Minibinder notebook: single and paired edits against a ClpX-type ZB domain-containing protein

The target was the ClpX-type ZB domain-containing protein from Aurantimonadaceae, possibly one domain of it, and the binder was a 64-residue minibinder.

Target sequence: MSDNPDWRVHLGRHWAEQFQGSPFSFAVGDGWADLLRTVFRRVDAVLDDDERGFFAWSDIKEKFGAVRMTHNGSDHVDAIVDWAEEASKRICDRCGREGRMHTDGGWCRVRCDVCVGL
Starting binder sequence: YSRAEIKQLDREVFAAAKEYGVDKVESMRYANDLLDENAGKGVSAEEIFEITVEFIKELKAAQQ

Predicted starting complex, target first:
Amino acid sequence: MSDNPDWRVHLGRHWAEQFQGSPFSFAVGDGWADLLRTVFRRVDAVLDDDERGFFAWSDIKEKFGAVRMTHNGSDHVDAIVDWAEEASKRICDRCGREGRMHTDGGWCRVRCDVCVGL
Amino acid sequence: YSRAEIKQLDREVFAAAKEYGVDKVESMRYANDLLDENAGKGVSAEEIFEITVEFIKELKAAQQ
């Protein structure tokens, strides 16, 4: 995933059912591409046939340094979102390697030691 | 806004967009942008929904 500069396009196309076939904007850094792919895969595994027809993400962004994902789905999807939020706090949002939360100038972000200097 | 409020709004917007025959995700995104713009300003999720319904009606009219 990290060696594909168009990962947003690829994820939106591959998981189009979860976006009801509509274009979708991923307002997160490149470092979280693999995290999102894991979320979409896990969500796909818990949606039943009835749910697939009405499930959609409404927003996917960074908020207070962690990933924030909102949707119209079930508590099973909520559990996956909760996992992803916690996982994002340990994943550099620029490169995808292990990172930690930084709060510089009132803004939160998760960066590894290399990316924090950039 | 709480997770429960956002989820309920997403469900109601999805249903309204479907009823009017317009893009559901675009409609849900519009509502969520309004939530972000109005966070902490005393605007209820119900008010956000009502504004979003007007946007949905505009989308429908533009299809003509």
């Amino acid at each position: 995933m990290s060696d594909n500069p168009d990962w947003r396009v690829h994820l939106g196309r591959h998981w189009a059912e979860q976006f009801q076939g509509s274009p979708f904007s991923f307002a997160v850094g490149d470092g979280w591409a693999d995290l999102l792919r894991t979320v979409f895969r896990r969500v796909d595994a818990v949606l039943d046939d009835d749910e697939r027809g009405f499930f959609a993400w409404s927003d996917i962004k960074e908020k207070f340094g962690a990933v924030r994902m909102t949707h119209n789905g079930s508590d099973h999807v909520d559990a996956i979102v909760d996992w992803a939020e916690e996982a994002s706090k340990r994943i550099c949002d620029r490169c995808g390697r292990e990172g930690r939360m930084h709060t510089d100038g009132g803004w939160c972000r998760v960066r590894c030691d290399v990316c924090v200097g950039l | 806004y709480s997770r429960a409020e956002i989820k309920q709004l997403d469900r109601e917007v999805f249903a309204a967009a479907k009823e009017y025959g317009v893009d559901k995700v675009e409609s849900m995104r519009y509502a969520n942008d309004l939530l972000d713009e109005n966070a902490g300003k005393g605007v209820s999720a119900e008010e956000i929904f009502e504004i979003t319904v007007e946007f949905i009606k505009e989308l429908k009219a533009a299809q003509q």

Every structure and every outcome below was computed; none was measured in a laboratory.

Round 1 made two edits in the binder's first helix, Asp10Phe and Ala16Leu. Asp10 had hydrogen-bonded to target Ser58 and lain against target His71 and Asn72; Ala16 had no steady contact with the target. The Asp10Phe, Ala16Leu variant of the binder was predicted to gain affinity, and both edits were carried forward. Phe10 now rested on Ser58, His71 and Asn72, while Leu16 still touched nothing on the target. A broad aromatic ring probably suited this surface better than a charged side chain, though the two edits were not separated.

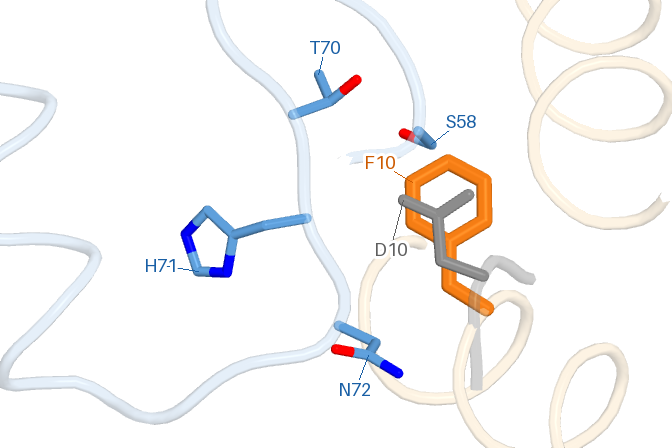
Binder edit Asp10Phe near target Ser58, Thr70, His71 and Asn72, with the old side chain in gray, the new one in orange and the target's residues in blue. These views use one predicted model apiece and draw its polar contacts as dashes; the description keeps to bonds found in a majority of the models.

Round 2 tried Arg3Glu and Met28Ala. Arg3, in helix 1, had formed salt bridges with target Asp78 and Asp82. Met28, in helix 2, had sat against target Ala56, Ser58 and Asn72. Record for Arg3Glu, Met28Ala. Predicted outcome: large loss of affinity. The working design stayed as it was. The model gave no reliable placement, so new contacts cannot be described. Glutamate would put negative charge near two target aspartates, and alanine offers far less nonpolar surface than methionine; either could have contributed.

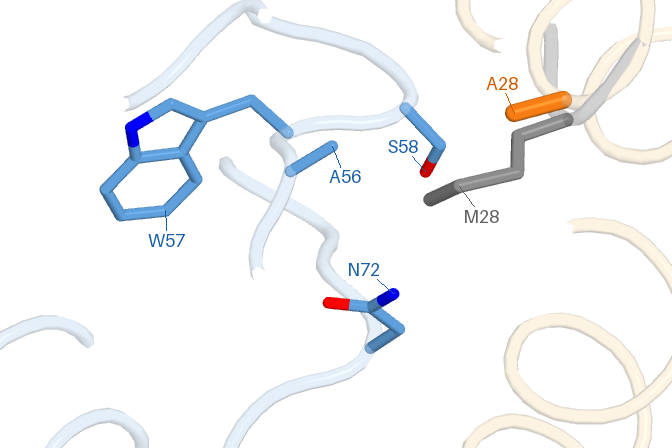
Binder edit Met28Ala, laid onto the earlier design's pose, near target Ala56, Trp57, Ser58 and Asn72.

Round 3 paired Arg11Tyr in helix 1 with Arg29Thr in helix 2. Arg11 had hydrogen-bonded to the backbone of target Asn72 and Gly73, in a loop, and Arg29 had held a salt bridge with target Asp59. Relative to the working design, Arg11Tyr with Arg29Thr seemed, in the predictions, to disfavor complex formation strongly, and neither edit was kept. Tyr11 turned to target Phe54, and Thr29 hydrogen-bonded to the backbone of Ser58. Losing Arg11's hydrogen bonds to the loop may have hurt, but the pairing leaves the blame unassigned.

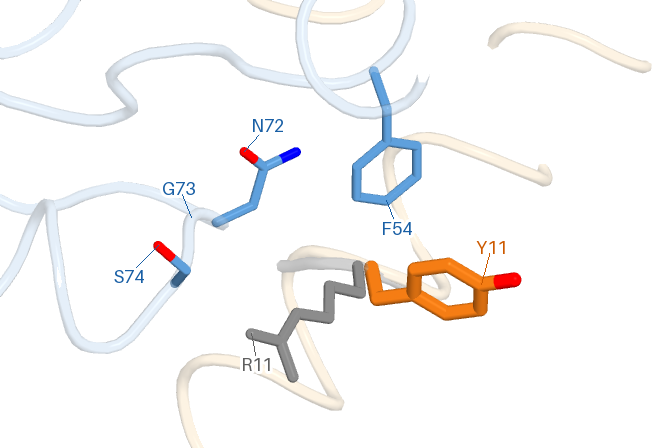
Binder edit Arg11Tyr near target Phe54, Asn72, Gly73 and Ser74.

Round 4 tried Arg11Ser and Asp36His. Arg11 held the same loop backbone as before. Asp36, in helix 2, formed a salt bridge with target Lys61, although target Asp59, of like charge, lay close by. The Arg11Ser, Asp36His variant of the binder was predicted to lose much of its affinity, and the working design was unchanged. No trustworthy pose came back. Serine is too short to replace arginine's reach, and histidine lacks the negative charge that pairs with lysine, so both edits are plausible causes.

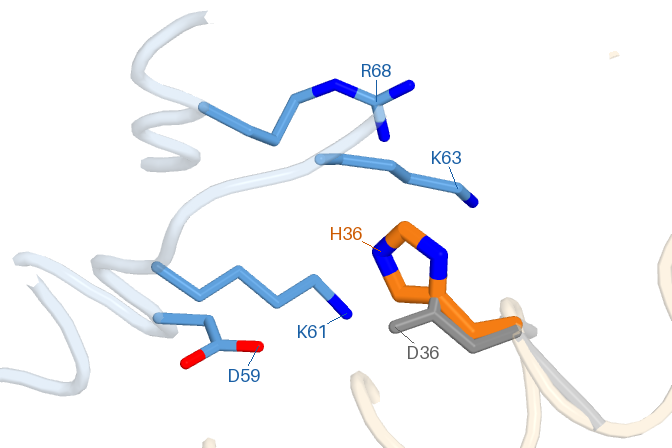
Binder edit Asp36His, laid onto the earlier design's pose, near target Asp59, Lys61, Lys63 and Arg68.

Round 5 tested Asp36Glu alone, at the residue that bridged to target Lys61. Record for Asp36Glu. Predicted outcome: no clear change in affinity. The edit was not carried forward. Glu36 kept both the salt bridge with Lys61 and the nearness to Asp59. The likely reason is simple: glutamate carries the same charge as aspartate.

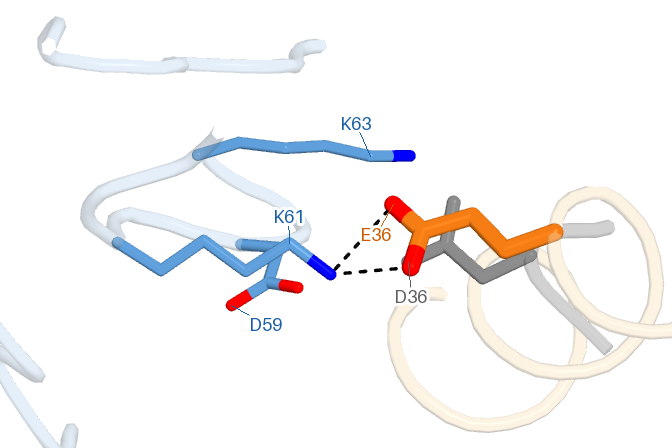
Binder edit Asp36Glu near target Asp59, Lys61 and Lys63.

Round 6 tested Met28Phe alone, at the helix 2 position resting on target Ala56, Ser58 and Asn72. Relative to the working design, Met28Phe seemed, in the predictions, to disfavor complex formation by a wide margin, and methionine was retained. Again the model produced no dependable pose. Phenylalanine is nonpolar too, so greasiness alone was evidently not enough; its bulkier, stiffer ring may have fitted poorly.

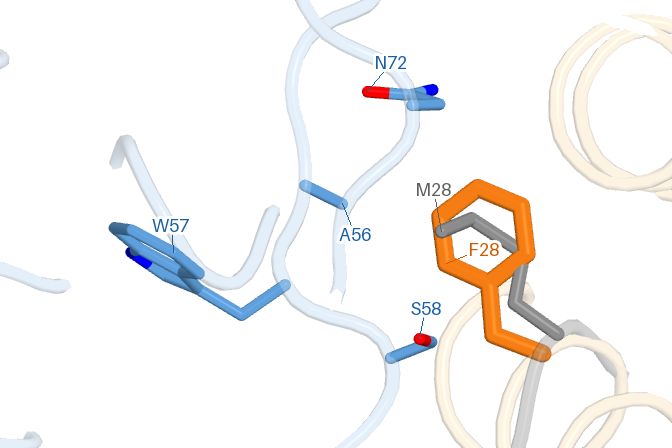
Binder edit Met28Phe, laid onto the earlier design's pose, near target Ala56, Trp57, Ser58 and Asn72.

Round 7 combined Phe10Arg with Asp23Asn. Phe10 had covered target Ser58, His71 and Asn72, and Asp23, in the loop before helix 2, had hydrogen-bonded to target Ser22. The Phe10Arg, Asp23Asn variant of the binder was predicted to lose a great deal of affinity, and neither edit was adopted. Its pose was too uncertain to read contacts from. Swapping an aromatic ring for a charged chain probably gave up nonpolar contact, but the part played by Asp23Asn is unknown.

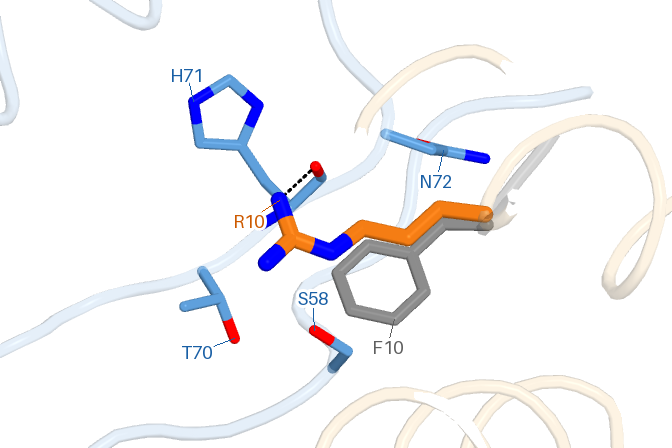
Binder edit Phe10Arg near target Ser58, Thr70, His71 and Asn72.

Round 8 returned to Arg11, which hydrogen-bonded to the backbone of target Asn72 and Gly73, with Arg11Leu alone. Record for Arg11Leu. Predicted outcome: loss of affinity. Arginine stayed in the working design. Leu11 still touched Asn72 but could not make the hydrogen bonds. Binder Lys7 picked up hydrogen bonds to the backbone of Gly73 and Ser74, and binder Phe14 lost its contact with target Ala56. The loop backbone seems to favor a polar partner at position 11, which leucine cannot be.

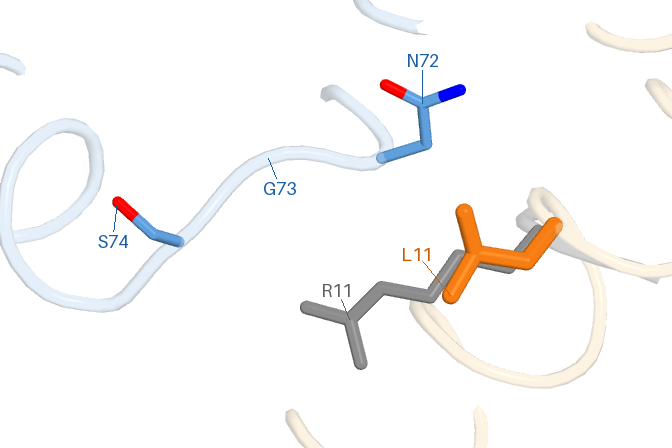
Binder edit Arg11Leu near target Asn72, Gly73 and Ser74.

Round 9 tried Phe10Leu and Val25Leu. Phe10 lay on target Ser58, His71 and Asn72; Val25, in helix 2, lay on target Phe19, Ser22 and Phe24. Relative to the working design, Phe10Leu with Val25Leu seemed, in the predictions, to disfavor complex formation, and neither was kept. Both leucines reached the same target residues as their predecessors, while Phe14 again lost Ala56. Leucine has no aromatic ring to offer at position 10, which may matter, but the contact list does not settle which edit was responsible.

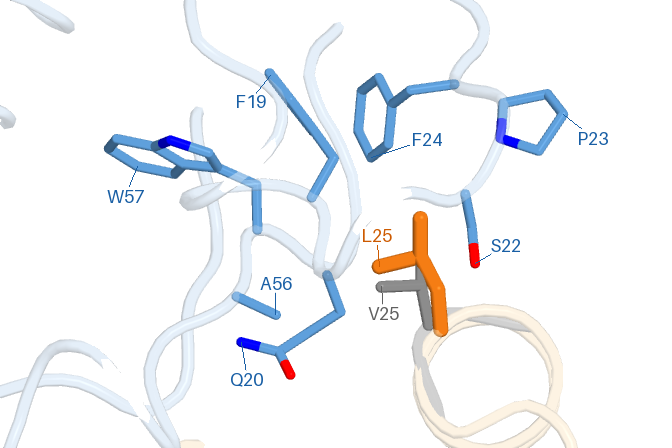
Binder edit Val25Leu near target Phe19, Gln20, Ser22, Pro23, Phe24, Ala56 and Trp57.

Round 10 tested Phe14Leu alone. Phe14, in helix 1, had been in contact with target Gln20, Phe54 and Ala56. The Phe14Leu variant of the binder was predicted to lose affinity heavily, so phenylalanine remained. Leu14 still met Gln20 and Phe54 but no longer Ala56, and Arg11 lost its hydrogen bond to Gly73. The smaller, non-aromatic side chain probably filled this site less well.

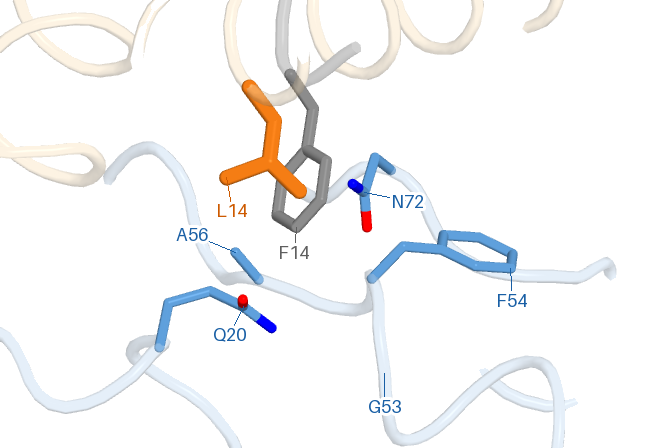
Binder edit Phe14Leu near target Gln20, Gly53, Phe54, Ala56 and Asn72.

Round 11 combined Phe14Tyr with Asp23Asn, at the residues touching target Gln20, Phe54 and Ala56 and hydrogen-bonding to target Ser22, respectively. Record for Phe14Tyr, Asp23Asn. Predicted outcome: large loss of affinity. The working design did not change. Tyr14 gained hydrogen bonds to Gln20 and to the backbone of Gly53 but lost Ala56; Asn23 kept its bond to Ser22. The extra hydroxyl may have been unwelcome where a wholly nonpolar ring had sat, though the pair was not separated.

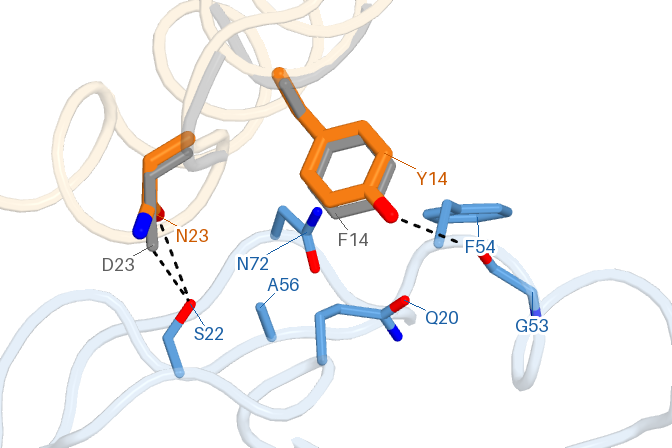
Binder edits Phe14Tyr and Asp23Asn near target Gln20, Ser22, Gly53, Phe54, Ala56 and Asn72.

Round 12 tested Ile6Met alone, in helix 1, where Ile6 had no steady contact with the target in the working design. Relative to that design, Ile6Met seemed, in the predictions, to favor complex formation, and it was carried forward. Met6 now touched target Thr70, on a strand, and Lys7 gained a hydrogen bond to the backbone of Gly73. Methionine's longer, flexible chain probably allowed the added reach.

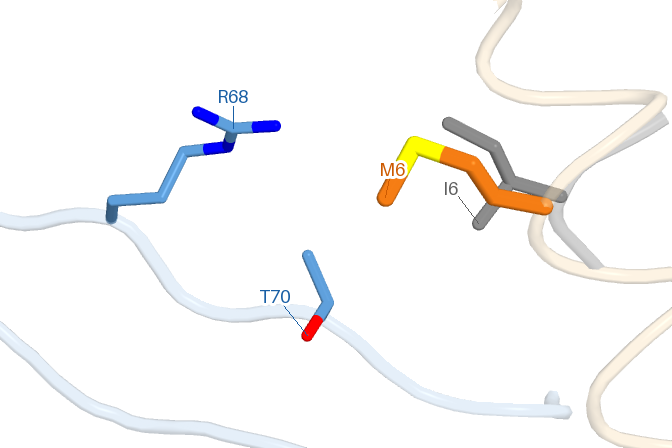
Binder edit Ile6Met near target Arg68 and Thr70.

Round 13 paired Lys24Pro with Asp36Glu. Lys24, at the start of helix 2, had rested on target Gln20, and Asp36 bridged to target Lys61. The Lys24Pro, Asp36Glu variant of the binder was predicted to lose affinity, and neither edit was kept. Pro24 touched nothing steadily, while Glu36 preserved the bridge to Lys61. Since Asp36Glu had been close to neutral alone, the proline is the likelier cause, perhaps through its rigidity and the lost contact.

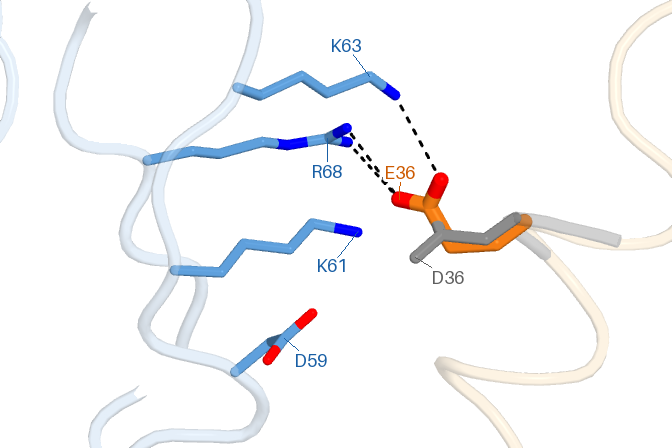
Binder edit Asp36Glu near target Asp59, Lys61, Lys63 and Arg68.

Round 14 paired Tyr1Asn with Asp36Glu. Tyr1, in the loop at the binder's start, had no steady target contact; Asp36 again held Lys61. Record for Tyr1Asn, Asp36Glu. Predicted outcome: gain of affinity. Both edits entered the working design. Asn1 still touched nothing, Glu36 kept the salt bridge, and a few contacts elsewhere disappeared. The contacts do not explain this gain, and Tyr1Asn was never tried alone.

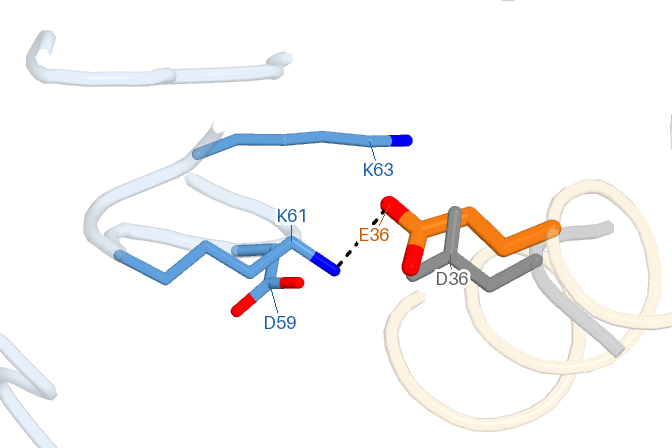
Binder edit Asp36Glu near target Asp59, Lys61 and Lys63.

Round 15 tried Arg11Phe and Asp23Thr, at the residues hydrogen-bonding to the target's Asn72–Gly73 backbone and to target Ser22. Relative to the working design, Arg11Phe with Asp23Thr seemed, in the predictions, to disfavor complex formation strongly, and both were dropped. No reliable pose emerged. Phenylalanine's side chain cannot hydrogen-bond to the loop, which may be part of the reason; the share due to Asp23Thr is unknown.

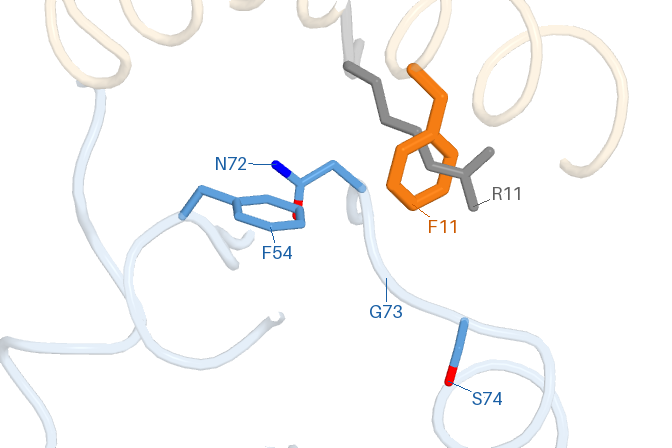
Binder edit Arg11Phe near target Phe54, Asn72, Gly73 and Ser74.

Round 16 tried Lys7Thr and Arg11Tyr together. Lys7, in helix 1, had made salt bridges with target Asp75 and Asp78, and Arg11 held the loop backbone. The Lys7Thr, Arg11Tyr variant of the binder was predicted to lose much of its affinity, and the working design stood. Thr7 touched only Asn72, and Tyr11 moved to Phe54. Threonine has no charge to offer the two aspartates, so the loss probably reflects missing salt bridges, missing loop hydrogen bonds, or both.

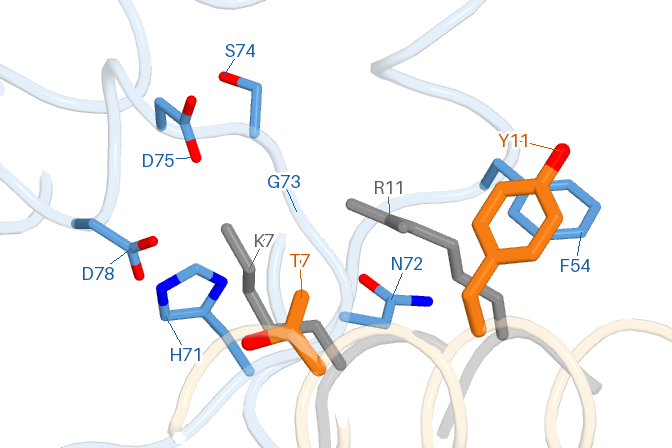
Binder edits Lys7Thr and Arg11Tyr near target Phe54, His71, Asn72, Gly73, Ser74, Asp75 and Asp78.

Round 17 tested Arg29Ser alone, at the helix 2 residue in a salt bridge with target Asp59. Record for Arg29Ser. Predicted outcome: no clear change in affinity. The edit was not carried forward. Ser29 hydrogen-bonded to the backbone of Ser58 instead, and binder Asn32 came to rest on Asp59. These new contacts may have offset the lost salt bridge.

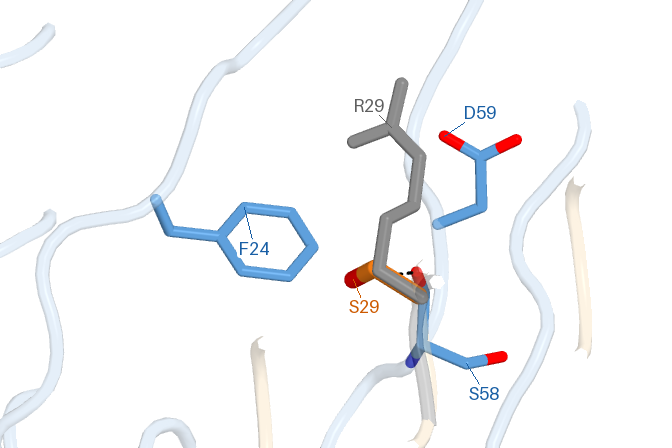
Binder edit Arg29Ser near target Phe24, Ser58 and Asp59.

The run ended there. The overall best was the design from round 14, carrying Tyr1Asn, Ile6Met, Asp10Phe, Ala16Leu and Asp36Glu, and it was predicted to bind far better than the start.

Final binder sequence: NSRAEMKQLFREVFALAKEYGVDKVESMRYANDLLEENAGKGVSAEEIFEITVEFIKELKAAQQ

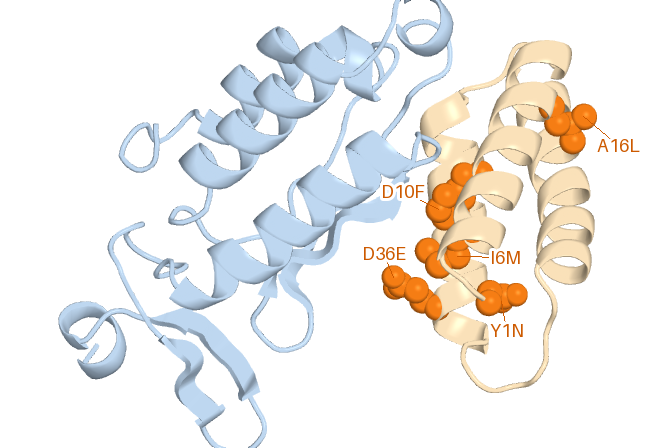
The whole final complex, with the target in pale blue, the binder in pale orange and the side chains that differ from the start as orange spheres.

Taken together, the predictions favor a binder whose first helix carries most of the interface. Position 14 wants phenylalanine against target Gln20, Phe54 and Ala56: leucine alone did badly, and tyrosine did too, alongside another edit. Position 11 wants arginine for the Asn72–Gly73 backbone; leucine alone was worse, and serine, tyrosine and phenylalanine all failed to help in pairs. Position 10 appears to want an aromatic, nonpolar side chain, and position 6 gained from methionine's reach to Thr70. Lysine at 7 and arginine at 3 suit the acidic patch of Asp75, Asp78 and Asp82, though each was tested only in combination. In helix 2, methionine at 28 looks hard to replace, with phenylalanine alone costly and alanine unhelpful in a pair. Position 36 accepts either acid opposite Lys61, while position 29 tolerated serine. What to avoid is negative charge facing the aspartates, loss of arginine at 11, and trimming or adding polarity to the ring at 14. More tentatively, proline at 24 and changes to Asp23 are best avoided, since they were tried only alongside other edits.